Engineer: The target is the putative ubiquitin thioesterase otu1 from Schizosaccharomyces pombe.

Target sequence: MSSLRLRLKYENQSAVETVEANATVGSFLDLVAAKFSLPRNSIALKFGFPPQDIPLVNSDVPLSTLVSSGQQILVLKNAATSFSTNEPAKPPIPNAATKPTFPPQTEISNPPAVSHQSKNTSQDPPYVSTPIGDIALRVMPDDNSCLFRALSKPLGFSPYELREIVANQVLSNPDIYSTAILGKPSIEYASWIRKETSWGGYIELSILSSHFGVEICSVDVKTGRVDSYNPQPATGQRTYIVYSGIHYDLAALAAVLWDTDVDVVLFDASDVTITPYVQQLASLLKNMHYYTDTASFSIRCTICGTGLVGEKDATAHALATGHTQFGEY

Starting nanobody, numbered sequentially along its chain: DVQLVESGGGLVQPGGSLRLSCAASGFTFSNKDVGWFRQAPGKEREFIGAISLEGSWTYYAVSEKGRFTISRDNSKNTLYLQMNSLRPEDTAVYYCAKDDGTSYENRSPRAYDYWGQGTLVTVSS

Predicted complex (target, then binder):
């Protein structure tokens, strides 16, 4: 009854497949060909780091003798050539705009400390155990691209590419993305969202959901509220991000808590059990105070957008940054 | 073809400084995060730091606190590593690397899909 959970990566597409432990190389190759609609004889498979070829000539060999559960399998398309042993080892869904409040793009702050070091081993992310496995928080780097970074793995594109997709959609649809919706002309908005210093929000989530046909569920840590961005047309896939007030992270089904390469980050949108599990994770994070309470900020630096509480914080901010212009939050 | 070519390595005395360069070609350099790693003999590749595509954010390994500075010049397609206060334990092959763009952490070698061939830095009396 044992199985292998493997992450398949083909160009910008990723999928996690579970195969029986006795699956052969040949049966796995057939699965990969069907999954990515590739000619079977054009496929090369690699595993590990640095990537090593999976020998395809012995199709009757059990896959489990060559790879381990949790590994990424790199799928490459060759032009109907032999599966060569001479490869050099070179690093051998639309938006339901039901949630109209859009955080200002000027907010910059660190996420609330999720103390990986203070309560657990430094290696364990926050997670909840469920009947399907561990639903874990994958914390994004502390910068203004966190929404795009959280969506990069589920959508298969870099933060830069996702920003470009948004910008292009805004420019291509000026009747939808008017100044009234965007708060600035579509040309200016597109230029603004391309900058890595610009935060994404619900407009970006709506666009990306619709562009990729993937439902995006944003689960708020403080309230447990789920904001769903529903594509038309839909692919039937859903991903979950976790919103902590000023930061987005990713919820993932972690086959191995410390190995993000084997995370499941796309779910069947018809599976009604996943959302409650992510809400359990959000509840755990709330109890850990993994959120920023923006309602407690009384002033904001108008130069960098940092939220501040009172004159003492403003003075400290001015001393640290040289910014001396402040407004209401 | 993606190419990353490190240069500027060499022999330096303890307490000295060295500036490494990484020339990039075969991809749009300004669209990718890039980073530095090192590998001492018998050890795994160790994250040094990374820099975002416009340079607005830099990320450093905790052990590097204050000694190393990462910068980039997108007009020259070049990544830099300024290393100060060098110690014998900094002796390693130094690699630059390109982020593949779909990993959500940037401190793991697994986040990087293309690597340079490396430049040797030796810190010795």
């Amino acid at each position: 009854m044992s199985s292998l959970r493997l992450r398949l990566k083909y160009e910008n597409q990723s999928a996690v497949e579970t195969v029986e432990a006795n699956a052969t190389v040949g049966s796995f190759l057939d699965l990969v060909a069907a999954k990515f609609s590739l000619p079977r004889n054009s496929i090369a498979l690699k595993f590990g780091f640095p990537p090593q070829d999976i020998p395809l000539v012995n199709s009757d060999v059990p896959l489990s003798t060559l790879v381990s559960s949790g590994q990424q399998i790199l799928v490459l398309k060759n032009a109907a050539t032999s599966f060569s042993t001479n490869e050099p080892a070179k690093p051998p869904i639309p938006n339901a705009a039901t949630k109209p409040t859009f955080p200002p793009q000027t907010e910059i702050s660190n996420p609330p400390a999720v103390s990986h070091q203070s309560k657990n081993t430094s290696q364990d992310p926050p997670y909840v155990s469920t009947p399907i496995g561990d639903i874990a928080l994958r914390v994004m780097p502390d910068d203004n691209s966190c929404l795009f970074r959280a969506l990069s793995k589920p959508l298969g594109f870099s933060p830069y590419e996702l920003r470009e997709i948004v910008a292009n959609q805004v420019l291509s649809n000026p009747d939808i993305y008017s100044t009234a919706i965007l708060g600035k002309p579509s040309i200016e908005y597109a230029s603004w969202i391309r900058k890595e210093t610009s935060w994404g929000g619900y407009i970006e989530l709506s666009i990306l959901s619709s562009h990729f046909g993937v439902e995006i569920c944003s689960v708020d840590v403080k309230t447990g509220r789920v904001d769903s961005y529903n594509p038309q047309p839909a692919t039937g896939q859903r991903t979950y991000i976790v919103y902590s007030g000023i930061h987005y992270d990713l919820a993932a089904l972690a086959a191995v808590l410390w190995d993000t390469d084997v995370d499941v980050v796309l779910f069947d949108a018809s599976d009604v059990t996943i959302t409650p599990y992510v809400q359990q994770l959000a509840s755990l994070l709330k109890n850990m105070h993994y959120y920023t309470d923006t309602a407690s900020f009384s002033i904001r630096c108008t130069i960098c957008g940092t939220g501040l509480v009172g004159e003492k914080d403003a003075t400290a901010h001015a001393l640290a940054t040289g910014h001396t212009q402040f407004g209401e939050y | 073809d993606v190419q990353l070519v490190e240069s500027g390595g060499g022999l330096v005395q303890p307490g000295g400084s060295l500036r490494l360069s990484c020339a990039a070609s075969g991809f749009t350099f300004s669209n990718k995060d890039v980073g530095w790693f090192r590998q001492a003999p018998g050890k795994e590749r160790e994250f040094i730091g990374a820099i975002s595509l416009e340079g607005s954010w830099t990320y450093y390994a905790v052990s590097e606190k204050g000694r190393f500075t990462i910068s980039r010049d997108n007009s020259k397609n070049t990544l830099y590593l300024q290393m100060n206060s060098l110690r014998p334990e900094d002796t390693a092959v130094y690699y630059c690397a390109k982020d593949d763009g779909t990993s959500y952490e940037n401190r793991s070698p697994r986040a990087y899909d293309y690597w340079g061939q490396g430049t040797l830095v030796t810190v010795s009396s």

Analyst: All structures and outcomes here are computed predictions, not measurements.

Engineer: The first candidate makes two replacements in the binder's CDR2 loop, E54H and W57S. What do the old residues touch, and what happens?

Analyst: E54 makes a backbone hydrogen bond to target E196 despite their like charges, and W57 lies against target D143, N144, E196 and T197. Predicted binding is much weaker, so the start remains the working design. No reliable pose emerges. Losing the broad tryptophan ring may outweigh any relief of repulsion, but the two effects cannot be separated.

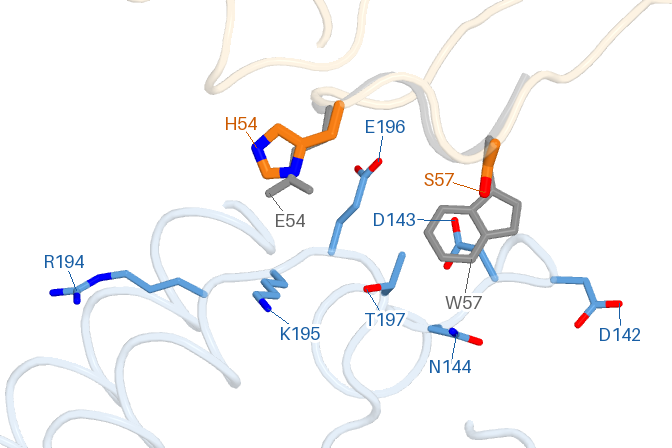
E54H and W57S near target D143, N144, E196 and T197, with old side chains gray, new ones orange and target residues blue. These views use one predicted model apiece and draw its polar contacts as dashes; the text goes by what most predictions agree on, which may be fewer bonds.

Engineer: What about L53F with W57Y, in the same loop?

Analyst: L53 touches target Y160 and bonds through its backbone to target E196, while W57 covers the patch just described. The pair is expected to enhance affinity and enters the working design. In a shifted pose, F53 keeps the backbone bond and rests against both Y160 and E196. Y57 retains the tryptophan's contacts and adds hydrogen bonds to target N144. A ring with a hydroxyl plausibly suits that polar patch, though either replacement could supply the gain.

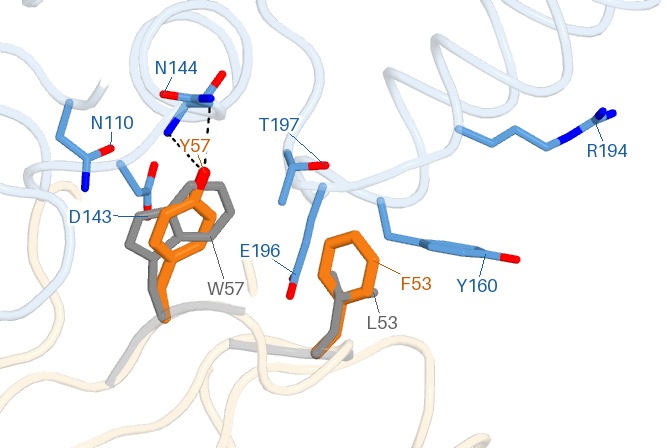
L53F and W57Y near target N144, Y160 and E196, with the old binder laid onto the new pose.

Engineer: How does D33Y in CDR1 fare?

Analyst: D33 forms a salt bridge with target R149. Predicted binding is about the same, and the working design keeps aspartate. The tyrosine lies against target R149 and P159, and the pose shifts, gaining some hydrogen bonds elsewhere and losing others. The new contacts may roughly repay the lost ones.

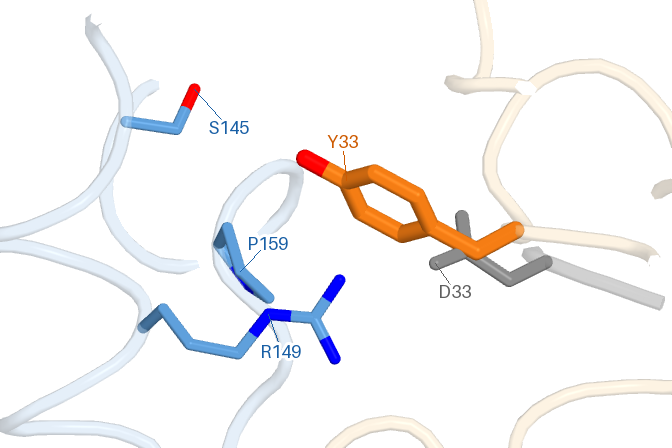
D33Y beside target S145, R149 and P159.

Engineer: And S52G in CDR2?

Analyst: S52 hydrogen-bonds to target E196. This replacement is expected to reduce affinity sharply and is dropped. The binder can no longer be placed with confidence. Glycine removes the hydroxyl and adds backbone freedom, so it probably costs an anchor and may loosen the loop.

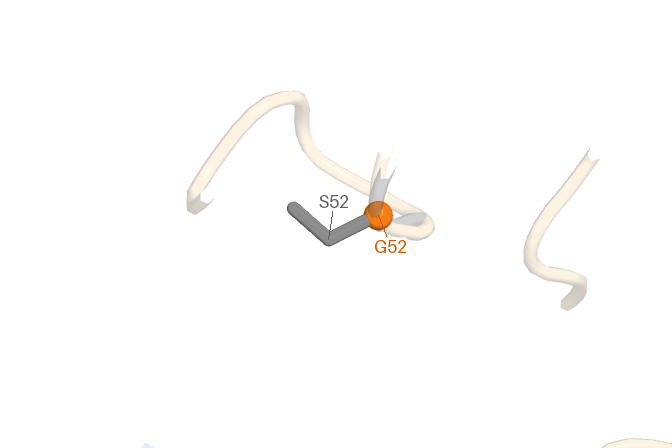
S52G, with the old binder laid onto the new pose.

Engineer: Suppose K32N in CDR1 comes with F53L in CDR2?

Analyst: K32 has a salt bridge to target E161, and F53 contacts target Y160 and E196. Predicted binding is far weaker, so neither is kept. The binder sits differently, with L53 against target V16 and G70 and N32 just grazing target R7. Losing a charge pair and a ring together may undermine the original site.

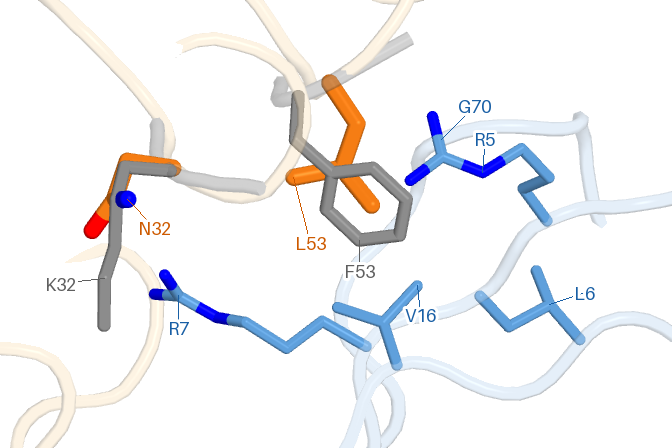
K32N and F53L near target R7, V16 and G70, with the old binder laid onto the new pose.

Engineer: What comes of N31Q in CDR1 with E105L in CDR3?

Analyst: N31 rests against target Y160 and hydrogen-bonds to it, while E105 has no consistent target partner. Together they are expected to reduce affinity greatly, and the working design stands. The pose is too uncertain to read new contacts. The longer glutamine might misplace the amide, or leucine might disturb CDR3.

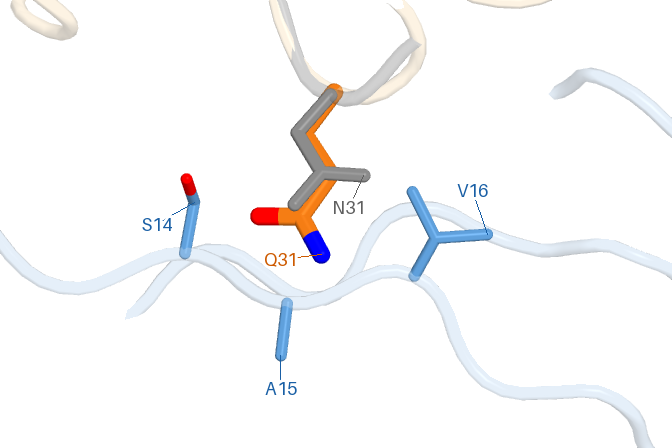
N31Q near target S14, A15 and V16, with the old binder laid onto the new pose.

Engineer: And N31H in CDR1 with D100R in CDR3?

Analyst: N31 has those same contacts with target Y160, and D100 has no lasting target contact in the working design. Predicted binding is stronger, and both are carried forward. The pose shifts, with H31 keeping the hydrogen bond and packing at Y160, and R100 finding no regular partner. Histidine's polar ring may fit well against tyrosine, but the charge reversal could matter too. The contacts do not settle it.

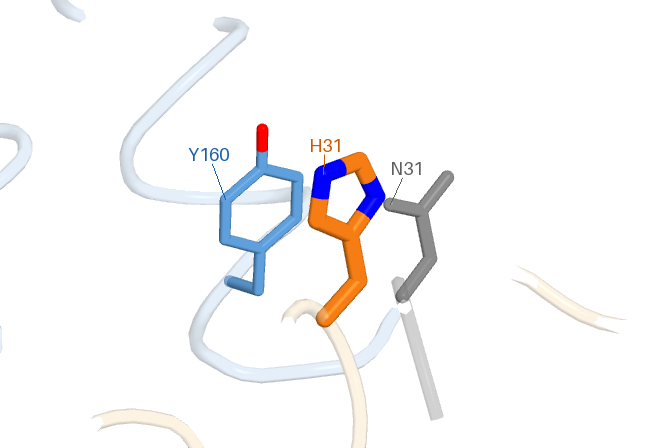
N31H beside target Y160.

Engineer: What does N106R do in CDR3?

Analyst: N106 only brushes target P141. The replacement leaves predicted affinity essentially unchanged and is not adopted. In a shifted pose, arginine makes fuller contact with P141 but comes near the positive target R149. Repulsion may cancel the benefit of packing.

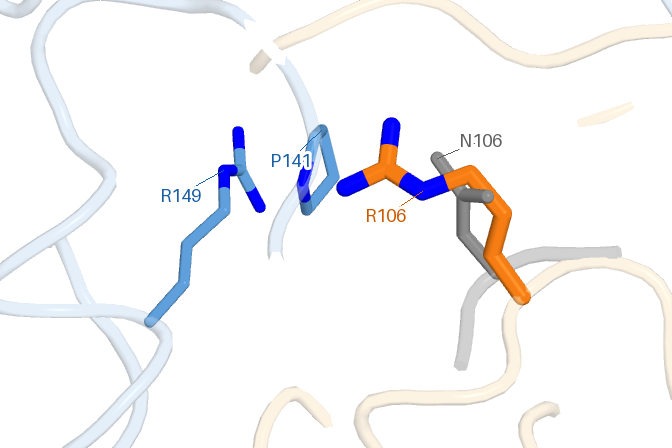
N106R near target P141 and R149, with the old binder laid onto the new pose.

Engineer: How about R110Q, further along that loop?

Analyst: R110 forms salt bridges with target D259 and D261 and lies against the latter. With glutamine, predicted binding is much weaker, so arginine stays. No trustworthy pose remains. A neutral amide cannot form salt bridges, which suggests that this acidic target loop needs a positive partner.

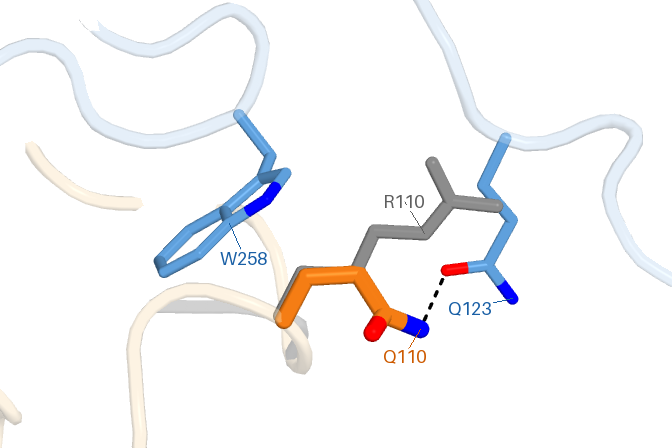
R110Q near target Q123 and W258, with the old binder laid onto the new pose.

Engineer: And Y104Q, also in CDR3?

Analyst: Y104 nestles among target R138, M140, K153, L250 and T260 and hydrogen-bonds to target D263. This candidate is expected to reduce affinity severely and is set aside. The binder moves to another site, where Q104 meets target F49, G70, Q71 and Q72. Glutamine can form hydrogen bonds, but probably cannot fill the space the ring occupies.

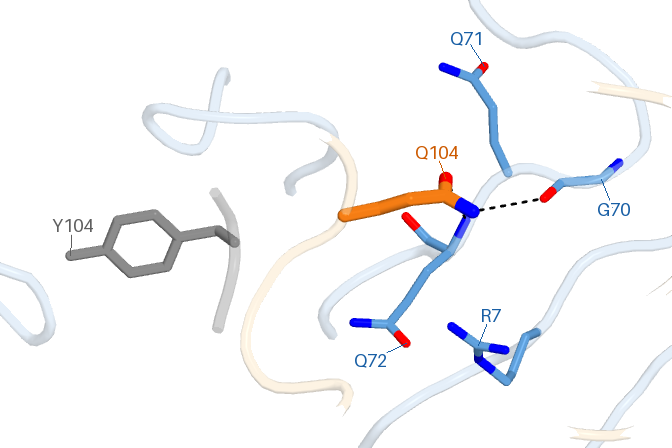
Y104Q near target R7, G70, Q71 and Q72, with the old binder laid onto the new pose.

Engineer: What happens with N106F in the same loop?

Analyst: N106 still makes only glancing contact with target P141. Here predicted binding is stronger, and F106 joins the working design. The pose shifts and the ring settles against P141. Aromatic rings often pair well with proline. Arginine reaches that residue too, so phenylalanine's advantage may be packing without bringing a positive charge near target R149.

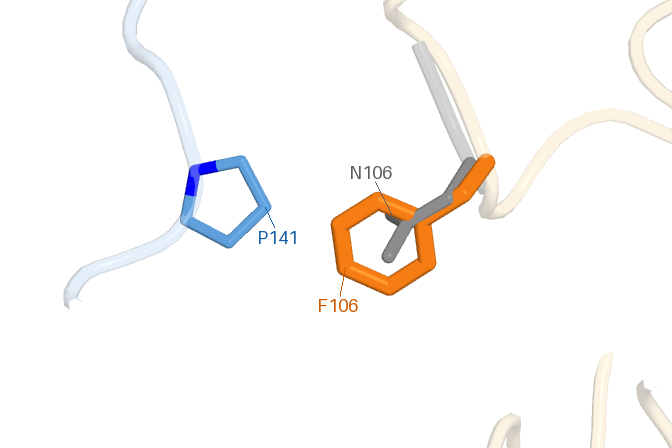
N106F beside target P141.

Engineer: What of H31M in CDR1 with S52R in CDR2?

Analyst: H31 touches and hydrogen-bonds to target Y160, while S52 bonds to target E196. Predicted binding is far weaker, leaving the working design as it is. The binder's placement is uncertain. Arginine might seem a match for E196, but it may be too bulky for serine's place. Methionine also gives up histidine's polar ring, so neither takes sole blame.

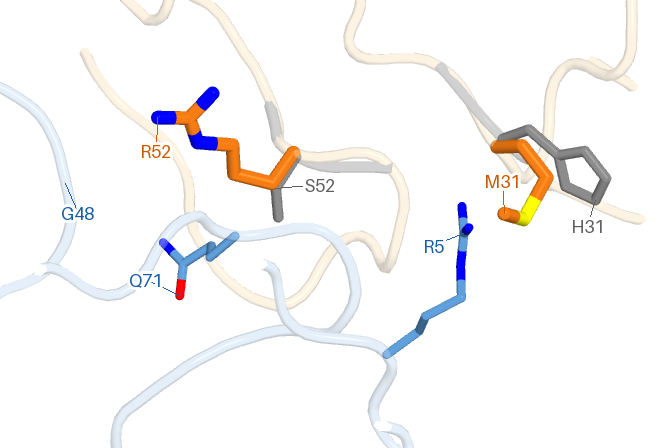
H31M and S52R near target R5, G48 and Q71, with the old binder laid onto the new pose.

Engineer: And S52Y with E54R, both in CDR2?

Analyst: S52 bonds to target E196. E54 lies against target K195 and E196, with backbone-mediated hydrogen bonds to the latter. The pair is expected to reduce affinity substantially and is not kept. Y52 hydrogen-bonds to target D143 and R149 but merely touches E196, while R54 keeps a backbone bond to E196 and loses the K195 contact. Added contacts evidently need not help. Loss of serine's small, well-placed hydroxyl would fit the glycine, arginine and tyrosine candidates alike, although only S52G isolates the position.

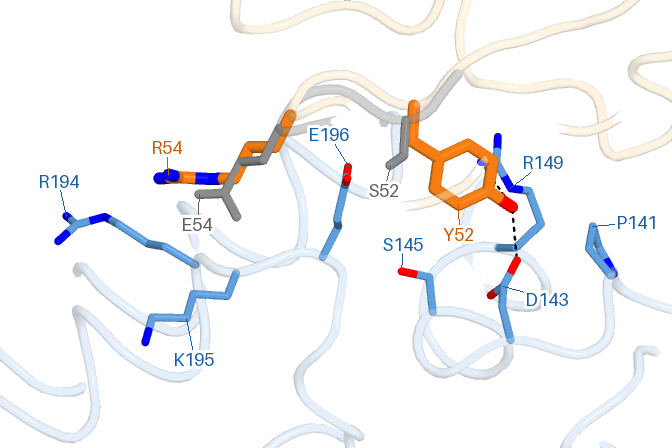
S52Y and E54R among target D143, R149, K195 and E196.

Engineer: How does K32N in CDR1 fare with S56R in CDR2?

Analyst: K32 pairs with target E161, and S56 bonds to target E196 through both backbone and side chain. Predicted binding holds about level, so the working design is unchanged. N32 has no stable target contact, while R56 keeps the backbone bond and lies along target E196 and T197. Elsewhere, binder Y59 gains a hydrogen bond to the backbone of target D142, as binder E54 and Y57 lose bonds to the target's backbone. The K32 salt bridge may be dispensable, which would point to F53L in the earlier pairing, or R56 may be compensating.

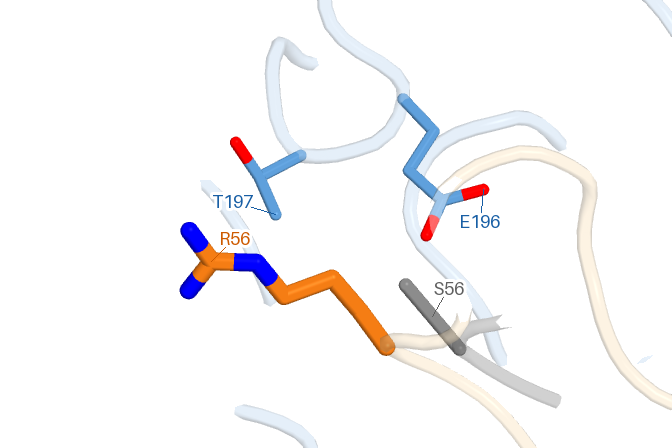
S56R beside target E196 and T197.

Engineer: Which design comes out best overall?

Analyst: The one carrying N31H, L53F, W57Y, D100R and N106F. Its predicted binding is much stronger than the start's, and its interface is modelled with confidence.

Final sequence: DVQLVESGGGLVQPGGSLRLSCAASGFTFSHKDVGWFRQAPGKEREFIGAISFEGSYTYYAVSEKGRFTISRDNSKNTLYLQMNSLRPEDTAVYYCAKDRGTSYEFRSPRAYDYWGQGTLVTVSS

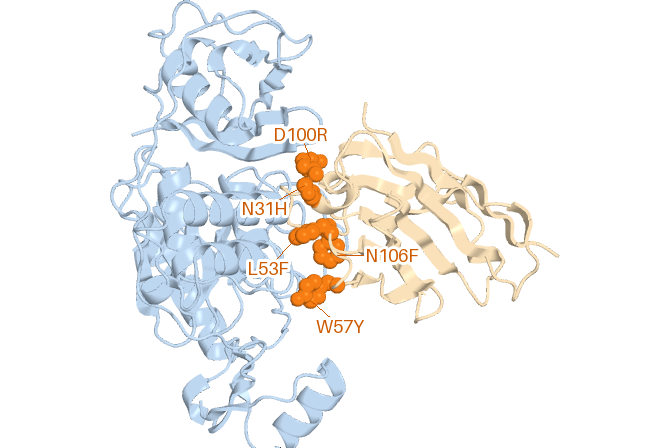
The whole final complex, with the target pale blue, the binder pale orange and side chains that differ from the start as orange spheres.

Engineer: So what does this target want from a binder?

Analyst: The predictions favor a CDR2 that surrounds target E196 with hydrogen bonds, from a small serine at binder position 52 and the backbone of positions 53 to 56. Rings flank that anchor, with binder H31 and F53 at target Y160, and binder Y57 at target D143, N144 and T197. Each of these rings arrives in a paired replacement, so its individual worth is uncertain.

In CDR3, they favor tyrosine at 104 to fill the site around target M140 and L250 and reach target D263, an uncharged ring at 106 against target P141, and a positive arginine at 110 facing target D259 and D261. Binder position 33 appears more tolerant, as do 32 and 56 when changed together. The predictions argue against removing or enlarging the serine side chain at 52, trading the ring at 104 for a smaller polar group, or neutralizing 110. With less certainty, they also discourage giving up the rings at 53 and 57.